Arginine was the signature residue of this site, recurring across the helices and loops that faced the binder. The target was a gammaproteobacterial methylated-DNA--[protein]-cysteine S-methyltransferase, and the starting design was a 69-residue minibinder.

Target sequence: MRKIDIVPPTVRARLEDRDRTPARGRSLTAGFASSPLGRLMLAEVDGALCRVGYVDARERGHDPRGRPALEADEAENRQWQRLARRWPGARLERDDEWAQGRADGLFSSGGGSVDVLLRGTAFQLAVWKALLGVPAGSTESYGGLAQRVRKPGASRAVGGAMNANPVAWLVPCHRIVAGDGGLCGYGGGLSRKRRLLAAEGIAAA

Starting binder: EKEFLDFLKKNKDDHIAFEEKVKKAGDEGIKAIKEALKEGDKEVESIVQLIIENGDDAFVDELEKLLKQ

In silico complex, binder last:
């Protein structure tokens, strides 16, 4: 019996401060893949995943904020543009066959760990590292996450850093909920957030 | 102007607040940012790049265009 397990694998994260390490001169491989979570953009640098994005979050019917839907190719172009902006001056090479193989490996049964490189500001890195500390089957509030990064009262800034999460699913921002347990937002859409939480044994309102 | 740039620097960890403030400031805010960048202000450079990396697609498209002028 083969069940698709959408609970993320264990992540081994390398952290890069964007204010100390320039993107210029780096080489990324990136591409698009089908997955149990929908169509994804994946990218890697130095053998570690540095981007996981939900391409179909902006396609017709998927944007909970009511923004106009994008056609499939336009949605992919926006993901590519975002990647390029996050890695200014880096060389980006498209390889969808690599992306599909990588995605298939991520959703295979058998667990293991996955190497991730997170590039961001010192504050973003602190938030994303704290997110990695929230185990499957648990949730945390925005205020609680702000506390974990020793910035109580910074819930809006924490929310911004979560919105900027470059590696969706693996860096588990779906585990952050409102103080009352409400879902709030999710860059991949609330339906996907519910699926992820349910797979982790969490009933959400 | 100087108060606008000071706000941006104080709130660098909150790129959403940064984006909102730049939108509200309009042409005068863009002018202040361009002058700071011309003077080599590294903190403003970092903040502008942060909004480009994380901001709303339409806003970032317009911001990049305005900064090139």
């Amino acid at each position: 019996m083969r069940k698709i397990d959408i609970v993320p694998p264990t992540v081994r994260a390398r952290l890069e401060d964007r204010d100390r390490t320039p993107a210029r001169g780096r080489s990324l491989t990136a591409g698009f893949a089908s997955s149990p979570l929908g169509r994804l953009m994946l990218a890697e640098v130095d053998g570690a995943l540095c981007r996981v994005g939900y391409v179909d979050a902006r396609e017709r019917g998927h944007d909970p904020r009511g923004r106009p839907a994008l056609e499939a190719d336009e949605a992919e172009n926006r993901q590519w543009q975002r990647l390029a902006r996050r890695w200014p001056g880096a060389r980006l090479e498209r390889d969808d066959e690599w992306a599909q193989g990588r995605a298939d490996g991520l959703f295979s049964s058998g667990g293991g760990s996955v190497d991730v490189l997170l590039r961001g500001t010192a504050f973003q890195l602190a938030v994303w590292k704290a997110l990695l500390g929230v185990p499957a089957g648990s949730t945390e509030s925005y205020g609680g996450l702000a506390q974990r990064v020793r910035k109580p009262g910074a819930s809006r800034a924490v929310g911004g850093a979560m919105n900027a999460n470059p590696v969706a699913w693996l860096v588990p921002c779906h585990r952050i909920v409102a103080g009352d347990g409400g879902l709030c937002g999710y860059g991949g859409g609330l339906s996907r957030k519910r699926r992820l939480l349910a797979a982790e044994g969490i009933a959400a309102a | 102007e100087k108060e606008f740039l000071d706000f941006l620097k104080k709130n660098k960890d909150d790129h959403i607040a940064f984006e909102e403030k730049v939108k509200k400031a309009g042409d005068e805010g863009i002018k202040a940012i361009k002058e700071a960048l011309k003077e080599g202000d590294k903190e403003v450079e970092s903040i502008v790049q942060l909004i480009i990396e994380n901001g709303d697609d339409a806003f970032v498209d317009e911001l990049e265009k305005l900064l090139k002028q």

Every structure here was predicted and every binding outcome inferred from those predictions, with nothing measured.

## Trial 1: I16K/L50N

I16K/L50N was flagged by the prediction as probably tighter than the starting design. On binder helix 4, Leu50 had rested against target Thr121; Asn50 kept that contact and added a hydrogen bond to target Gln124. On helix 2, position 16 traded target Gly160 for Arg156, while binder His15 drew away from Gly160. Giving Gln124 a polar partner plausibly helped, although the edits were never separated. Both were carried forward.

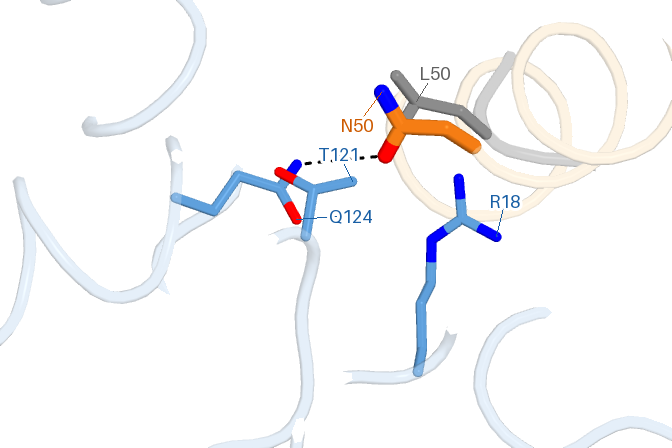
L50N beside target Arg18, Thr121 and Gln124, with the old side chain gray, the new one orange and target residues blue. Only one of the repeated predictions is pictured each time, with dashes for its possible hydrogen bonds; the description keeps to bonds found in a majority of the models.

## Trial 2: E53W/A58E

When introduced into this binder, E53W/A58E severely impaired predicted binding. Binder Glu53 had formed salt bridges with target Arg18 and Arg119, while binder Ala58 only grazed target Arg67. The variant could not be placed reliably, so its contacts were unknown. Replacing a paired charge with a bulky ring was a likely cost, but A58E could not be cleared.

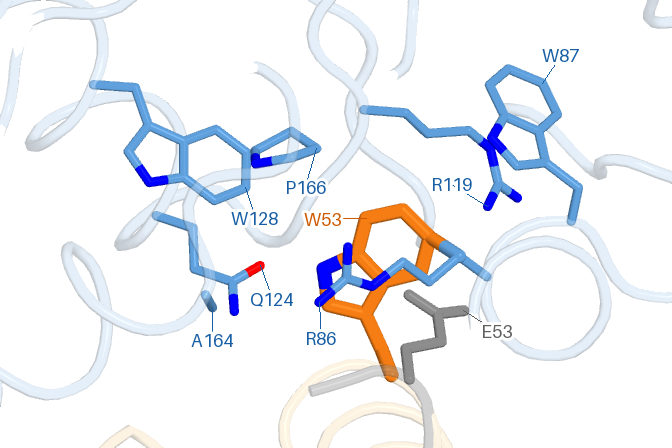
E53W among target residues including Arg86, Trp87 and Arg119.

## Trial 3: H15A/K21E

Predicted affinity following H15A/K21E turned out higher. Binder His15 had brushed target Gln124 and Gly160, whereas Ala15 made no lasting contact, and position 21 made none before or after. The contacts did not explain the gain; binder Lys16 even moved near the like charge of target Arg65. A more negative binder may simply have suited this positive surface. Both edits joined the running best.

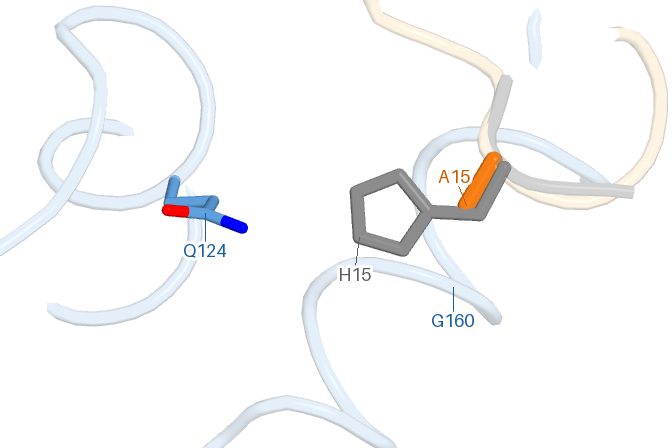
H15A with target Gln124 and Gly160.

## Trial 4: N50L/D57L

Against the running best, the N50L/D57L variant lost heavily on predicted affinity. Binder Asn50 had hydrogen-bonded to target Gln124, and Asp57, on binder helix 5, had paired with target Arg78 and Arg82. No dependable bound arrangement emerged. Leucine can supply neither kind of polar interaction, so either edit could have hurt.

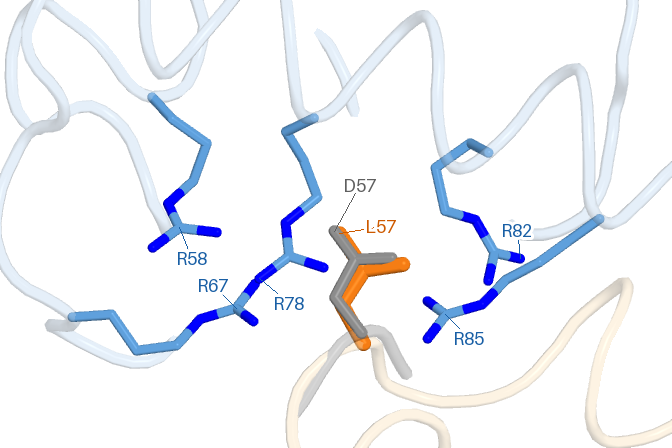
D57L overlaid on the earlier design's pose, near target Arg78, Arg82 and Arg85.

## Trial 5: E53F/A58I

The binder was altered by E53F/A58I, and its modelled grip was greatly loosened. Besides its salt bridges, binder Glu53 had lain against target Arg85 and Arg86 and made a backbone hydrogen bond with Arg82. Binder Ala58 had offered little contact to lose. The variant's placement was uncertain, but suspicion again fell on an aromatic ring among arginines, with the accompanying edit clouding the verdict.

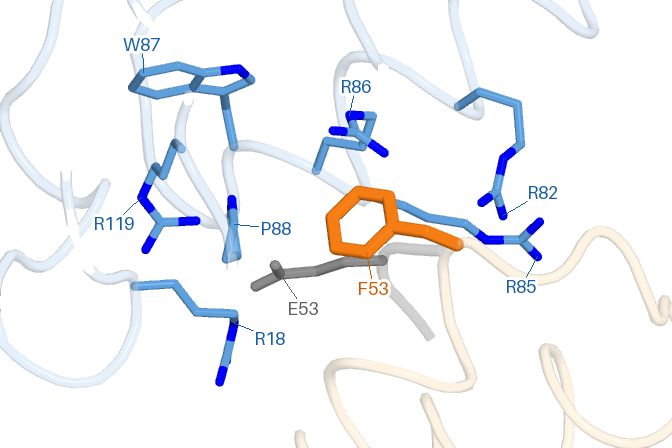
E53F overlaid on the earlier design's pose, among target residues including Arg18, Arg85, Arg86 and Arg119.

## Trial 6: Q49R/D56S

Q49R/D56S was flagged by the prediction as probably looser than the running best. Asp56, in a binder loop, had formed salt bridges with target Arg65 and Arg67; neutral Ser56 scarcely reached Arg65. Binder Arg49, like the glutamine before it, only skimmed target Arg18. The lost charge pairing was the simplest explanation, though the added positive charge may have contributed.

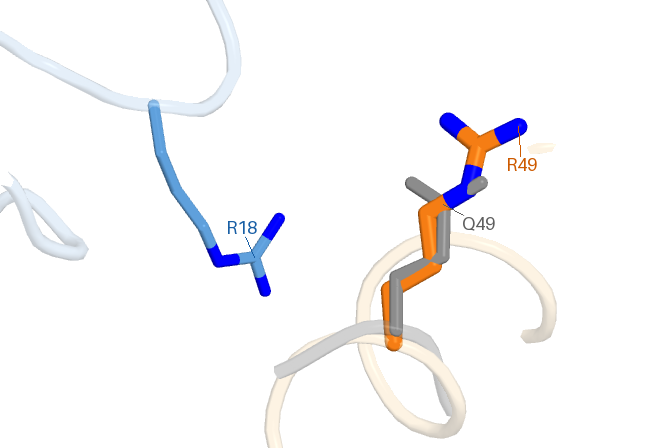
Q49R beside target Arg18.

## Trial 7: D56R/E64R

Once introduced, D56R/E64R sharply impaired computed binding. Binder Asp56 had engaged target Arg65 and Arg67, and binder Glu64 had paired with target Arg85. No trustworthy complex was predicted afterward. Reversing both charges presumably turned attraction into repulsion.

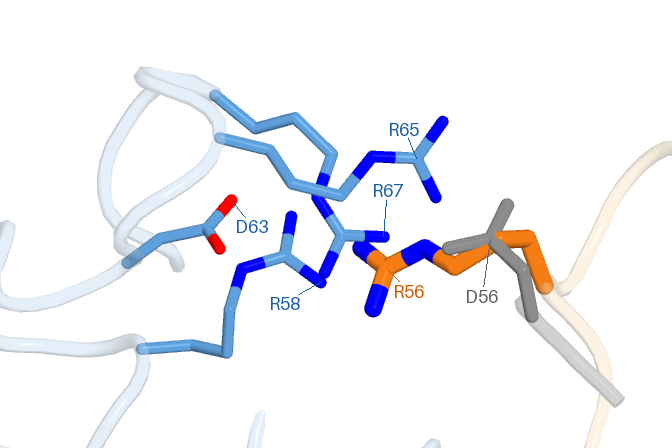
D56R overlaid on the earlier design's pose, with target Arg58, Asp63, Arg65 and Arg67.

## Trial 8: K16I/N50L

Expected affinity following K16I/N50L turned out much lower. These edits undid the first trial. Binder Ile16 lost the lysine's contact with target Arg156, and Leu50 lay against target Arg18 and Thr121 without bonding to Gln124. Binder Asn54 took up a hydrogen bond to Gln124, but the links from binder Ser46 to target Asp19 and from binder Glu53 to target Arg119 disappeared. Together, Lys16 and Asn50 seemed to support the interface beyond their own contacts.

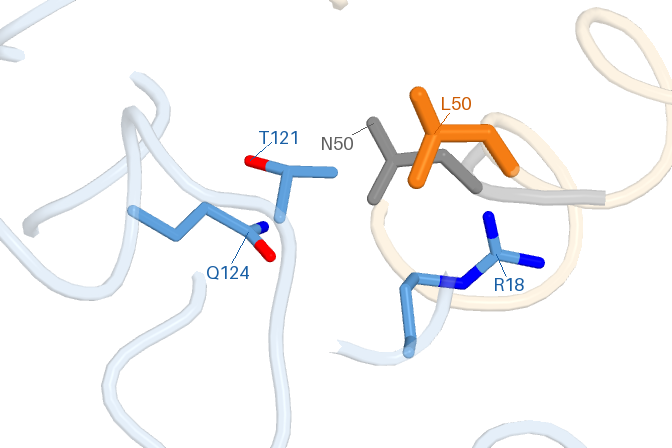
N50L with target Arg18, Thr121 and Gln124.

## Trial 9: E53Q

Against the running best, the E53Q variant lost on modelled affinity. Binder Gln53 still touched target Arg86 and hydrogen-bonded to the backbone of Arg85, but the salt bridges to Arg18 and Arg119 were gone. Because glutamine keeps roughly the shape of glutamate without its charge, this lone edit was good evidence that the charge itself mattered.

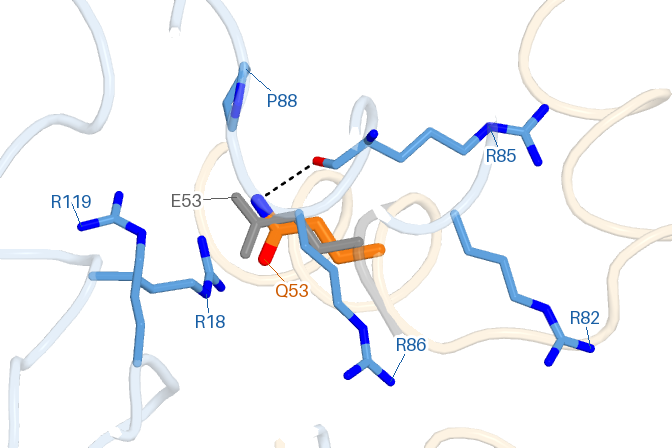
E53Q among target residues including Arg18, Arg85, Arg86 and Arg119.

## Trial 10: A58D

The binder was altered by A58D, and its predicted grip was thereby tightened. Where the alanine on helix 5 had hardly reached target Arg67, Asp58 settled against it and formed salt bridges with both Arg67 and Arg78. Binder Glu19 also gained a salt bridge to target Arg65. The credit belonged to this single edit, probably because it put an acid within reach of those arginines. It was carried forward.

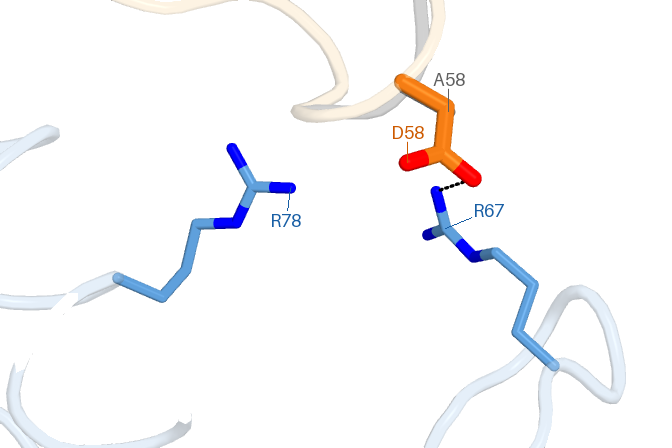
A58D with target Arg67 and Arg78.

## Trial 11: D56Y/D58E

D56Y/D58E was flagged by the prediction as probably far looser than the running best. Binder Tyr56 stayed against target Arg65 but gave up the aspartate's salt bridges. Binder Glu58 kept the pairing with target Arg67 and lost Arg78. That suggested the shorter acid fitted position 58 better, though the damage could not be divided between the edits.

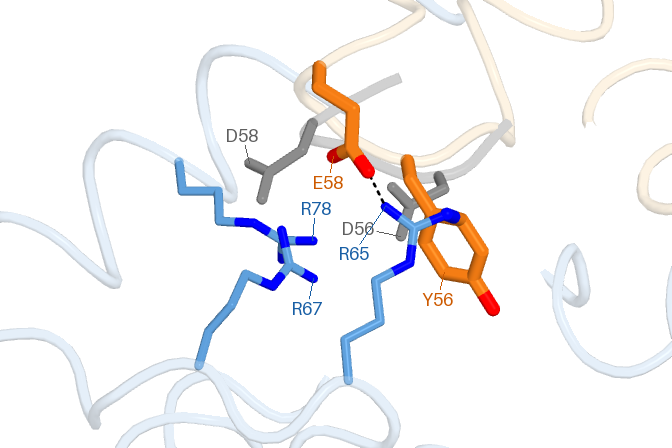
D58E and D56Y with target Arg65, Arg67 and Arg78.

## Trial 12: I52Y/D57Q

When introduced into the running best, I52Y/D57Q impaired predicted binding. Binder Ile52 had nestled against target Arg85, whereas the larger tyrosine made only glancing contact with Arg82 and Arg85. Binder Gln57 hydrogen-bonded to the backbone of target Arg78 but lacked the salt bridges to Arg78 and Arg82. Binder Glu53 also lost target Arg119. New hydrogen bonds from binder Ser46 and Gln49 apparently failed to compensate.

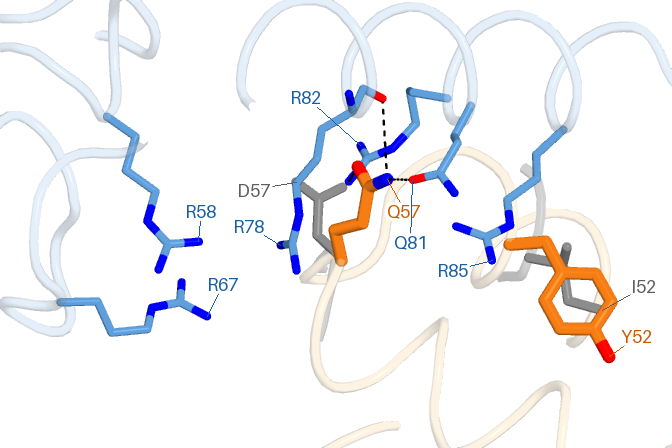
D57Q and I52Y near target residues including Arg78, Arg82 and Arg85.

## Trial 13: E19M/Q49A

Computed affinity following E19M/Q49A turned out far lower. Binder Met19 had no persistent contact to replace the glutamate's salt bridge with target Arg65, and Ala49 only grazed target Arg18, on which the glutamine had leaned. Target Arg85 also exchanged a salt bridge with binder Glu64 for one with Asp57. Lost charge, lost packing or both could have been responsible.

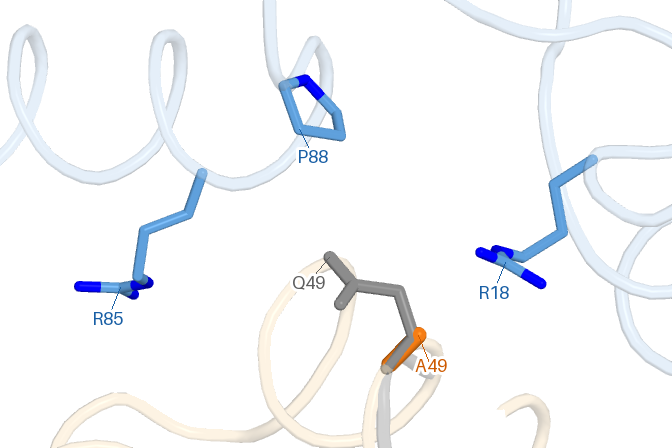
Q49A with target Arg18, Arg85 and Pro88.

## Trial 14: D13V/D58W

Against the running best, the D13V/D58W variant lost badly on expected affinity. Binder Asp13 had touched target Phe123 and paired with Lys151, while binder Asp58 had held target Arg67 and Arg78. The variant had no convincing placement. Hydrophobic side chains probably could not stand in for these acids, though their separate costs remained unknown.

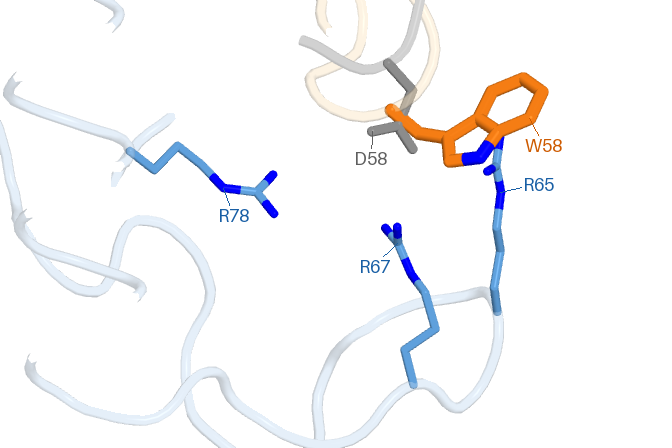
D58W with target Arg65, Arg67 and Arg78.

## Trial 15: D14Q/E53D

The binder was altered by D14Q/E53D, which greatly loosened its modelled grip. Binder Asp14 had formed a salt bridge with target Arg156, which glutamine cannot do. Binder Asp53 retained its charge but may have been too short to span target Arg18 and Arg119. With no reliable complex to inspect, both explanations stayed tentative.

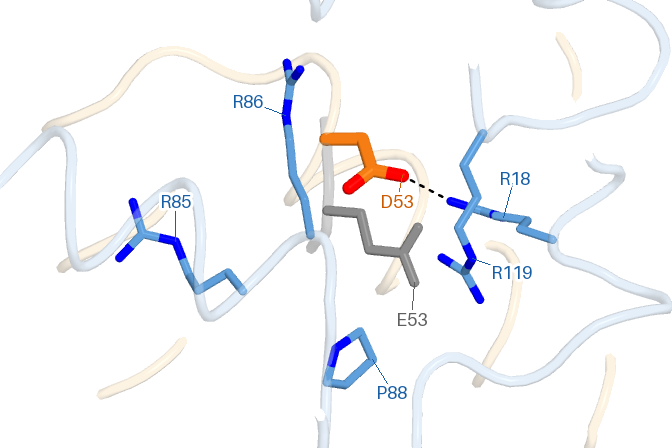
E53D among target Arg18, Arg85, Arg86, Pro88 and Arg119.

## What the predictions favored

The overall best was the design from trial 10, carrying H15A/I16K/K21E/L50N/A58D. Its complex was confidently modelled, and it was predicted to bind far better than the starting design.

Final binder: EKEFLDFLKKNKDDAKAFEEEVKKAGDEGIKAIKEALKEGDKEVESIVQNIIENGDDDFVDELEKLLKQ

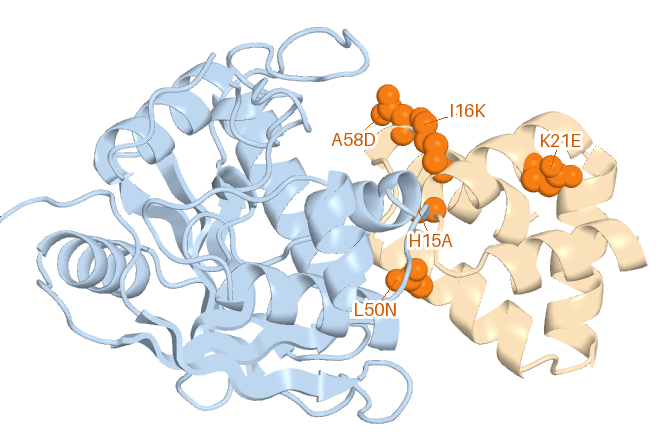
The final complex, with the target pale blue, the binder pale orange and side chains that differ from the start as orange spheres.

The predictions favored acids placed within reach of the target's arginines. The clearest cases were binder Glu53, facing target Arg18 and Arg119, and binder Asp58, facing target Arg67 and Arg78. Paired edits also supported keeping binder Asp56 and Asp57 and, less directly, Asp13, Asp14, Glu19 and Glu64. Binder Glu20 and Asp61 formed salt bridges but were never varied.

Around those acids, the favored binder combined Lys16 with a hydrogen-bonding Asn50, combined Ala15 with Glu21, and kept Gln49 and Ile52 resting on target arginines. The predictions argued against neutralizing or reversing the interface acids, or replacing them with hydrophobic or aromatic side chains. Even swaps between aspartate and glutamate appeared only in losing pairs, suggesting that an acid needed suitable reach as well as charge.